# Side-chain chemistry at a nanobody interface with a bacterial protein

A surface that mixes charged and nonpolar groups poses a chemical problem: a binder must cover the hydrophobic parts while compensating any charges it removes from water. The site considered here, formed mainly by helices and strands of a bacterial virulence factor domain-containing protein, is such a surface.

Target sequence: MADLTIVYWRDIPAQVIVGKGRRGAKMPLPERFEQAIDRAAMKVGASDTDAYLAEWRKVAEGTVEGDPMEAAKAAAERIDAEFTPERIKTLIANDGWASAPE

Starting nanobody (VHH) sequence: DVQLVESGGGLVQAGGSLRLSCAASGFIFSKYVMYWGRQAPGKGREWVSDIYSKGDLIYYASSVKGRFTISRDNAKNTLYLQMNNLKPEDTALYYCVKTQRSGDFRQLVWGQGTQVTVSS

Computed backbone of the complex, before any changes:
Amino acid sequence: MADLTIVYWRDIPAQVIVGKGRRGAKMPLPERFEQAIDRAAMKVGASDTDAYLAEWRKVAEGTVEGDPMEAAKAAAERIDAEFTPERIKTLIANDGWASAPE
Amino acid sequence: DVQLVESGGGLVQAGGSLRLSCAASGFIFSKYVMYWGRQAPGKGREWVSDIYSKGDLIYYASSVKGRFTISRDNAKNTLYLQMNNLKPEDTALYYCVKTQRSGDFRQLVWGQGTQVTVSS
């Protein structure tokens, strides 16, 4: 069993991590996720580097079995399907947030 | 060392055109989404346009759509922005931008910028 971790900027996922160290696996999400994060980050001012970098987070999402790379790929494919192009457009319009901040 | 060097800015009258270039070095250009950003006097930075690593998907800010055209030449490691029908509101320092890994996170890398000034 290995830990499943998702890397986000605000509410936009960027990478899947399964396990730790050399036996673990890292799987970047498709390019459209990177682009979405970068567009939202430019809107909030990339020149405020500390505030921008503070929005990156790792979220534990349980454990997985099997080969770490195969598990990371499967999780990335699930996330890719869940984050449709329309959902990504909404996230960008909300400055990277899934819902209005309080 | 990553370097992004913009050129092609200048003074132009409203309605005119300019073509910006960004010479990229220090990374595998063809693997990265590339961006144009700008900063008008007294304002924050804003996104202008982006183009996917293979050039197959392109997006524009609504304020420039239909007037600006982003393109890339992966063989020459060069990003372009063709700006037509320029308006005084387009006056800004224009930047070439890419992402860079920072551990498991990423951050934006900006060039020095090239000044575009549109006179009325």
């Amino acid at each position: 069993m290995a830990d499943l971790t998702i890397v986000y900027w605000r509410d936009i996922p960027a990478q899947v991590i399964v396990g730790k160290g050399r036996r673990g696996a890292k799987m970047p999400l498709p390019e459209r996720f990177e682009q979405a994060i970068d567009r939202a980050a430019m809107k909030v001012g990339a020149s405020d580097t500390d505030a921008y970098l503070a929005e990156w987070r790792k979220v534990a999402e349980g454990t997985v079995e099997g080969d770490p790379m195969e598990a990371a790929k499967a999780a990335a494919e699930r996330i890719d399907a869940e984050f449709t192009p329309e959902r990504i457009k909404t996230l960008i319009a909300n400055d990277g947030w899934a819902s209005a901040p309080e | 060392d990553v370097q992004l060097v913009e050129s092609g800015g200048g003074l132009v009258q409203a309605g005119g055109s300019l073509r910006l270039s960004c010479a990229a070095s220090g990374f595998i250009f063809s693997k990265y989404v590339m961006y144009w950003g700008r900063q008008a006097p007294g304002k924050g930075r804003e996104w202008v346009s982006d183009i996917y690593s293979k050039g197959d998907l392109i997006y524009y800010a609504s304020s420039v759509k239909g007037r600006f055209t982003i393109s890339r030449d992966n063989a020459k490691n060069t990003l372009y922005l063709q700006m037509n029908n320029l308006k005084p509101e387009d006056t800004a320092l224009y930047y070439c931008v890419k992402t860079q890994r920072s551990g498991d996170f990423r951050q934006l890398v900006w060039g020095q910028g090239t000044q575009v000034t549109v006179s009325s």

Numbering is sequential along each chain and follows no antibody scheme. All structures are computed rather than measured, so every effect on binding is a prediction. Each trial makes one substitution in the reference, meaning the best design so far, and is compared with it.

## 1. R106->V

Variant R106->V, in CDR3, shows a predicted loss in affinity. The arginine lies against target E34 and W56, forms a salt bridge with D38 and has a backbone hydrogen bond to W56. With valine, the binder cannot be placed reliably, so the idea that this short, neutral side chain lacks the necessary reach or charge remains an inference.

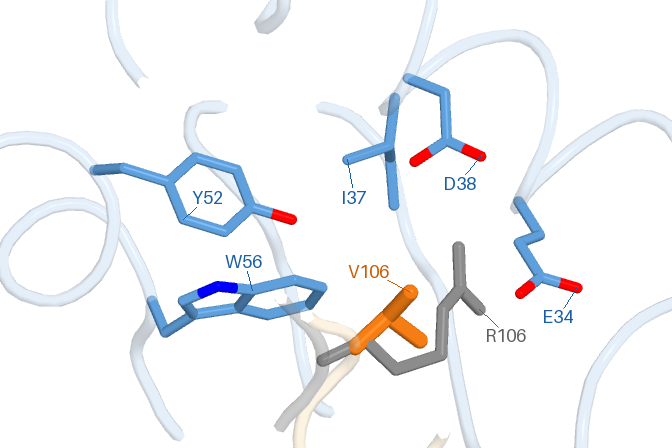
R106->V, with the old side chain in gray, the new one in orange, and target E34, D38 and W56 among the residues in blue. Throughout, dashed lines are the polar contacts of just the one model drawn; only those that persist from model to model count as bonds in the text.

## 2. R106->K

R106->K makes essentially no difference to predicted complex formation. Lysine preserves the contacts with target E34 and W56 and forms its salt bridge with E34 instead of D38. Either long, positive side chain appears to suit this acidic patch, and the reference keeps arginine.

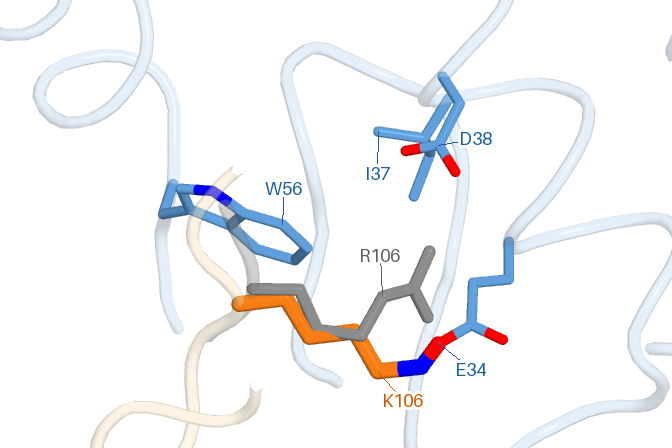
R106->K beside target E34, I37, D38 and W56.

## 3. L108->Y

For this binder, L108->Y in CDR3 is predicted to hinder binding. Leucine rests against target D38 and M42, whereas the tyrosine variant has no dependable modelled arrangement. A larger, rigid ring may be difficult to accommodate beside the helix.

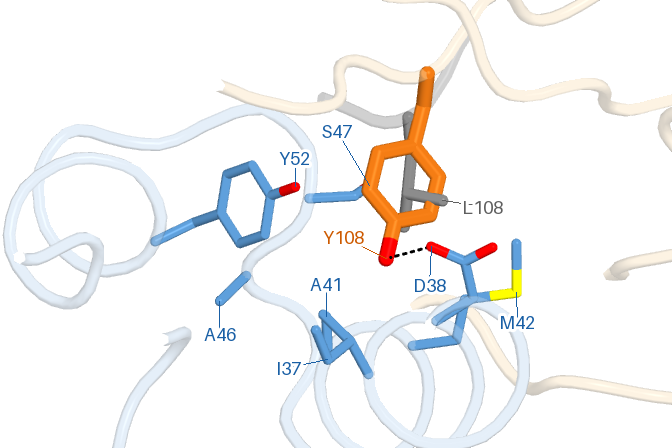
L108->Y with target residues including D38, M42 and Y52.

## 4. K31->S

Variant K31->S, in CDR1, shows a large predicted gain in affinity and becomes the reference. Lysine has no persistent target contact, and serine only grazes target E31. Elsewhere, binder D104 gains a backbone hydrogen bond to target Q15, while binder D50 loses its salt bridge to target R39 and binder T99 its contact with target D38. These changes do not explain so large an effect.

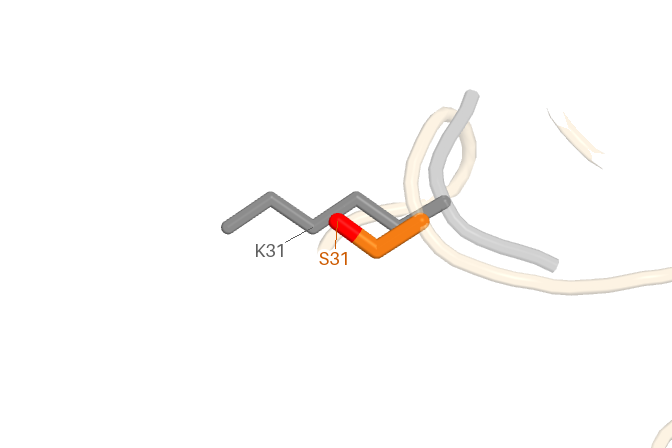
K31->S, with no target residue near enough to be drawn.

## 5. Q107->Y

The computed consequence of Q107->Y, in CDR3, is a loss in complex formation. Glutamine skims target Y52 and L53, while tyrosine lies against both and against T49. Binder R106 also gains a salt bridge to target D38. In CDR2, however, binder S53 loses its hydrogen bonds to target E31, and binder Y52 loses contact with target R32. These distant losses may outweigh the closer local fit.

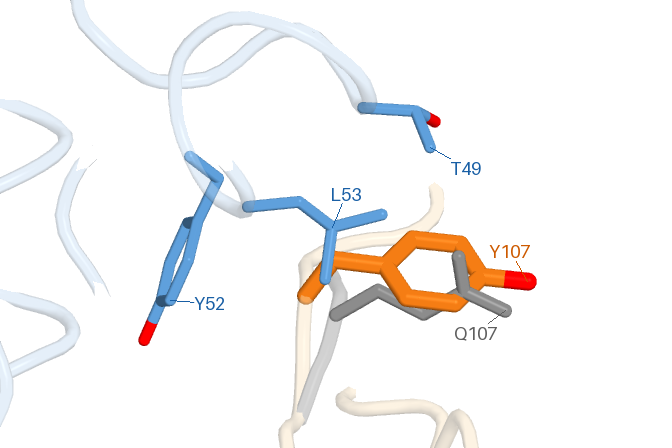
Q107->Y beside target T49, Y52 and L53.

## 6. V33->Q

V33->Q, in CDR1, is expected to hinder binding severely. Valine sits against target E31, whereas glutamine only brushes Q35. The CDR2 contacts lost in trial 5 disappear here too, although binder D50 and R106 gain salt bridges. A longer, polar side chain may disturb how the neighbouring loops meet the helix.

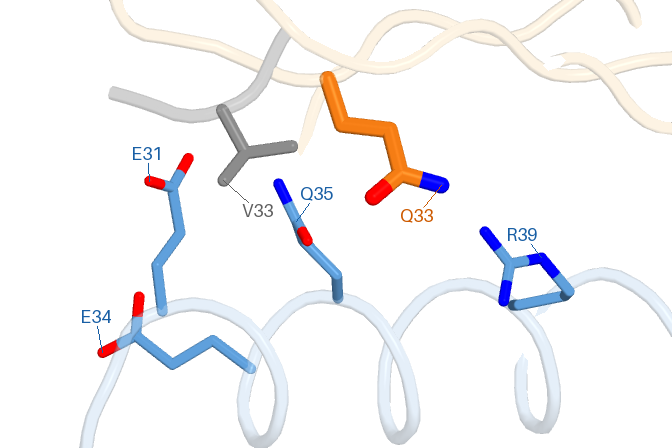
V33->Q with target E31, E34, Q35 and R39.

## 7. Y52->S

Variant Y52->S, in the binder's CDR2, gives a predicted gain in affinity and is carried forward with K31->S. Tyrosine covers target E31, R32 and Q35, while serine makes only light contact with E31 and Q35. Binder V33 now reaches target E34 and Q35, and binder L57 meets target R32. Removing the ring plausibly lets these neighbours settle against the helix.

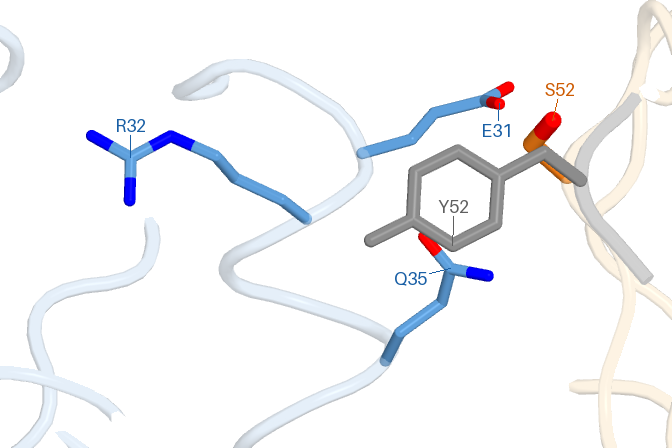
Binder Y52->S beside target E31, R32 and Q35.

## 8. L57->E

For complex formation, L57->E in CDR2 brings a predicted loss. The backbone hydrogen bond to target Q35 survives, but the contact with target R32 does not. Although glutamate could in principle pair with that arginine, no salt bridge appears, suggesting that useful nonpolar contact is surrendered without compensation.

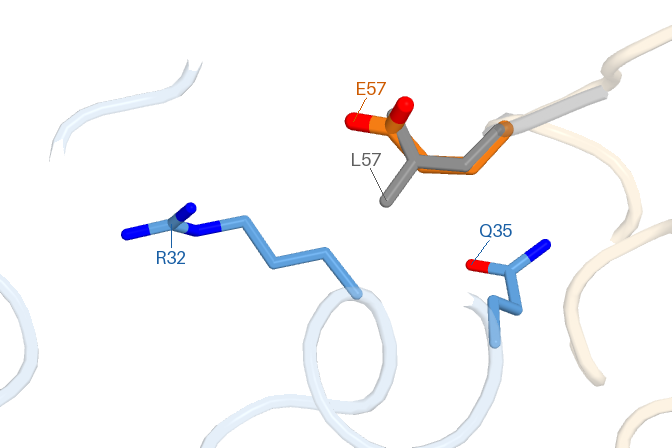
L57->E beside target R32 and Q35.

## 9. F105->Y

For this binder, F105->Y in CDR3 is predicted to be binding-neutral. Both rings lie against target V7, W56 and K58 on the strands. The added hydroxyl finds no evident hydrogen-bond partner, and phenylalanine stays.

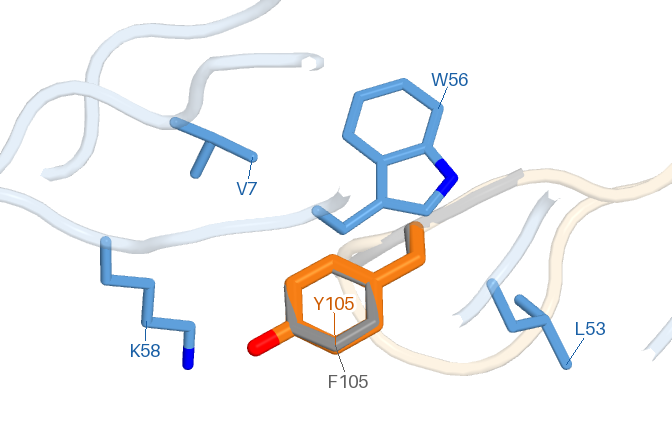
F105->Y with target V7, L53, W56 and K58.

## 10. T99->V

Variant T99->V, in CDR3, suffers a large predicted loss in affinity. Threonine touches target E34 and hydrogen-bonds to it, whereas valine only skims E34 and D38. Binder D104 also loses its backbone hydrogen bond to target Q15, and a new salt bridge from binder R101 to target E34 does not compensate. Because valine is nearly the same shape as threonine, the missing hydroxyl is the likely cause.

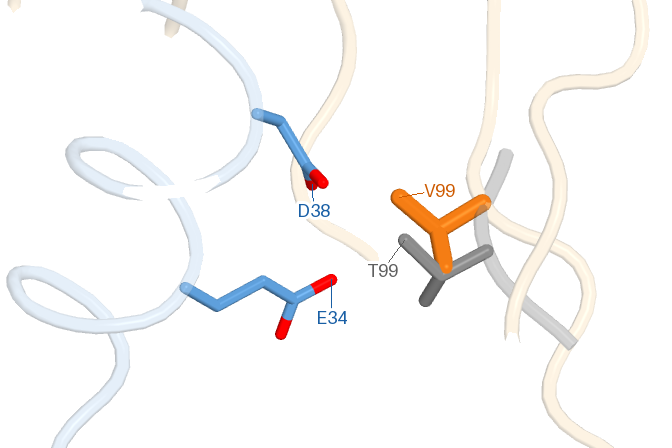
T99->V beside target E34 and D38.

## 11. Y35->R

Y35->R, in CDR1, leaves predicted complex formation about the same and is not retained. Tyrosine hydrogen-bonds to target D38 and lies against D38 and M42; arginine instead forms salt bridges with E34 and D38. Binder T99 loses its packing against target E34, as does binder L108 against target M42. Charge pairing may roughly offset the lost packing.

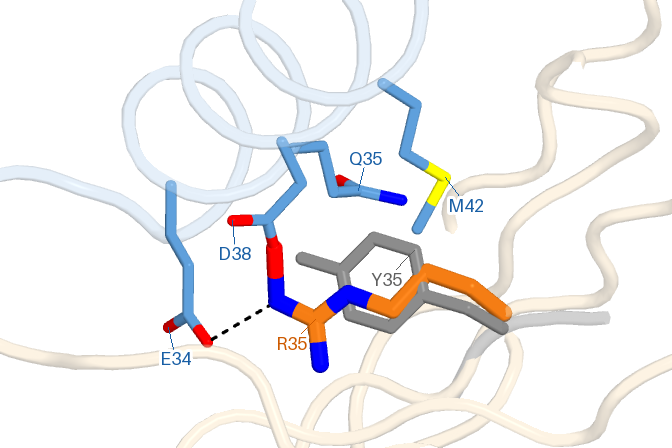
Y35->R with target E34, Q35, D38 and M42.

## 12. Q107->Y

In the present reference, Q107->Y is predicted to help binding, and it is carried forward. Tyrosine turns marginal contacts with target T49, Y52 and L53 into close packing, although binder D104 loses its backbone hydrogen bond to target Q15. This time binder S53 keeps its hydrogen bonds. The only sequence difference from trial 5 is binder Y52->S, which suggests that the smaller residue lets CDR2 and the new CDR3 ring engage together.

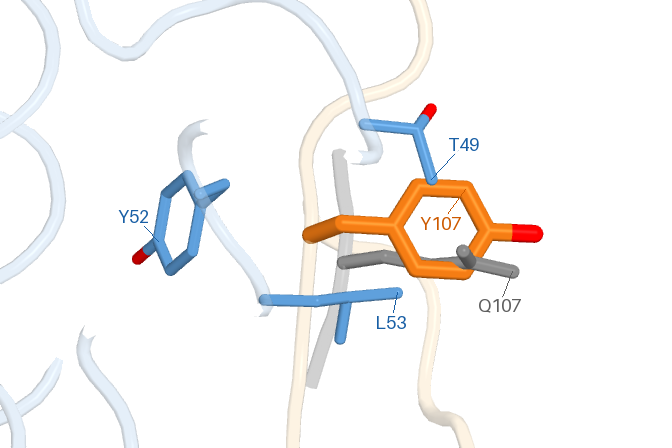
Q107->Y with target T49, Y52 and L53.

## 13. F105->Y

Variant F105->Y, now made alongside binder Y107, again shows no appreciable change in predicted affinity. Contacts with target V7, W56 and K58 persist, consistent with the shared aromatic ring doing the work. The reference keeps phenylalanine.

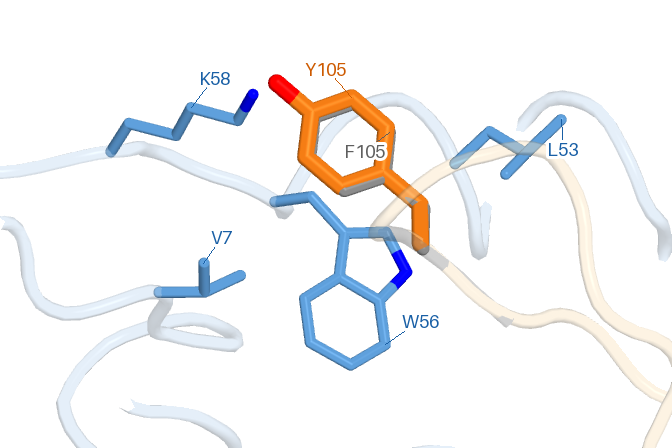
F105->Y beside target V7, L53, W56 and K58.

## 14. V33->I

V33->I has little computed consequence for complex formation, so valine stays. Both residues contact target E31, E34 and Q35, and binder R106 gains a salt bridge to target E34. Taken with the glutamine result, this suggests that the position tolerates slight enlargement if the side chain remains branched and nonpolar.

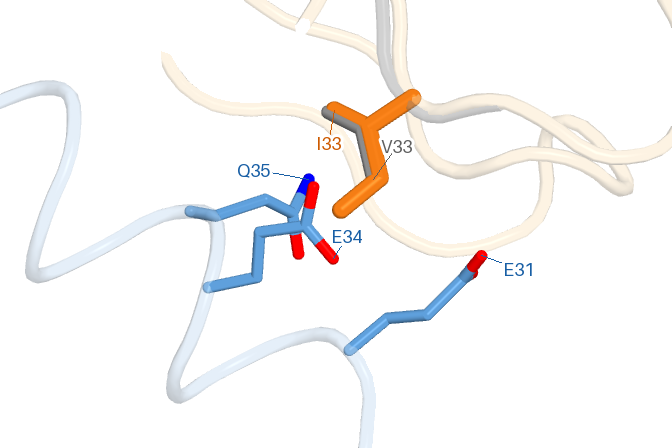
V33->I beside target E31, E34 and Q35.

## 15. S31->K

For this binder, the reversal S31->K is predicted to be neutral, and serine is retained. Either residue only grazes target E31. The large effect in trial 4 therefore seems to depend on the surrounding sequence, which now includes Y52->S and Q107->Y; the contacts do not reveal why.

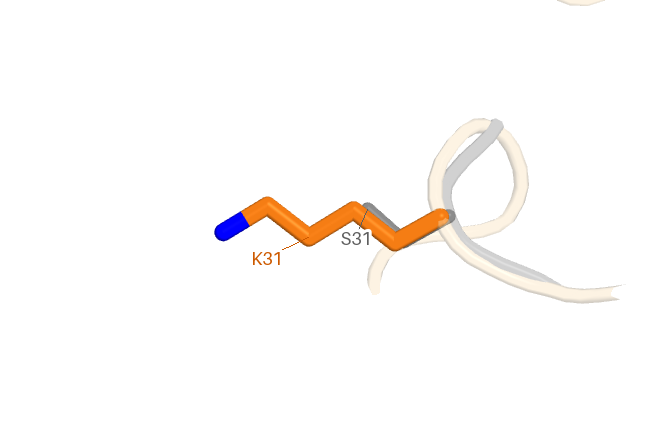
S31->K, with no target residue close enough to be shown.

## 16. L108->W

Variant L108->W shows a predicted loss in affinity. Tryptophan keeps leucine's contacts with target D38, M42 and Y52, reaches S47 and hydrogen-bonds to the backbone of A46. However, binder T99 no longer packs against target E34, nor binder Y107 against target Y52, despite some new contacts elsewhere. Together with trial 3, this suggests that an aromatic ring is too bulky here.

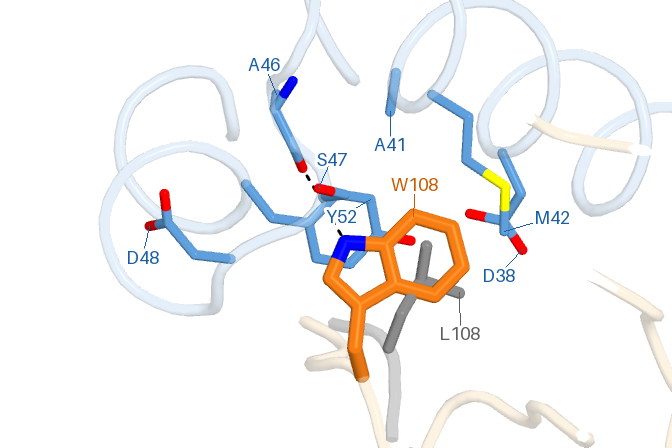
L108->W with target residues including D38, M42, A46, S47 and Y52.

## The resulting design and the preferences of the site

The best design carries K31->S, Y52->S and Q107->Y. It is predicted to bind far better than the starting nanobody, and its interface is modelled with confidence.

Final sequence: DVQLVESGGGLVQAGGSLRLSCAASGFIFSSYVMYWGRQAPGKGREWVSDISSKGDLIYYASSVKGRFTISRDNAKNTLYLQMNNLKPEDTALYYCVKTQRSGDFRYLVWGQGTQVTVSS

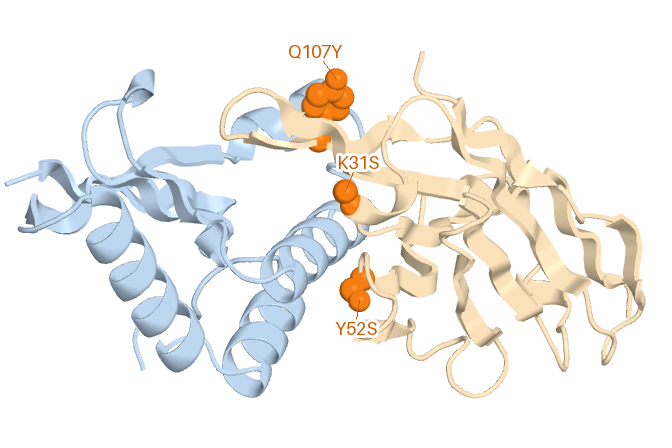
The whole final complex, with the target in pale blue, the binder in pale orange and the side chains that differ from the start as orange spheres.

Along the target's charged helix, the predictions favor well-placed polar groups, most clearly the hydroxyl of binder T99 against target E34. Binder position 106 suits arginine or lysine, and position 35 accepts tyrosine or arginine as a partner for target D38. Aliphatic side chains complete this face: valine or isoleucine at binder position 33, and leucine at 57 and 108. Serine is preferred to tyrosine at binder position 52, while its advantage over lysine at 31 depends on context.

Aromatic rings suit binder position 105, against target V7, W56 and K58, and position 107, against target T49, Y52 and L53, the latter only once binder position 52 is serine. Other contacts are modelled but untested by substitution. Binder W47, V97 and W110 surround target M42, binder D50 and S53 make polar contacts with the helix, and binder D104 pairs with target K26 and K58.

The predictions disfavor valine at binder positions 99 and 106, glutamine at 33, glutamate at 57 and large rings at 108. More generally, they favor added contact where the neighbouring residues and loops can keep their own hold on the target.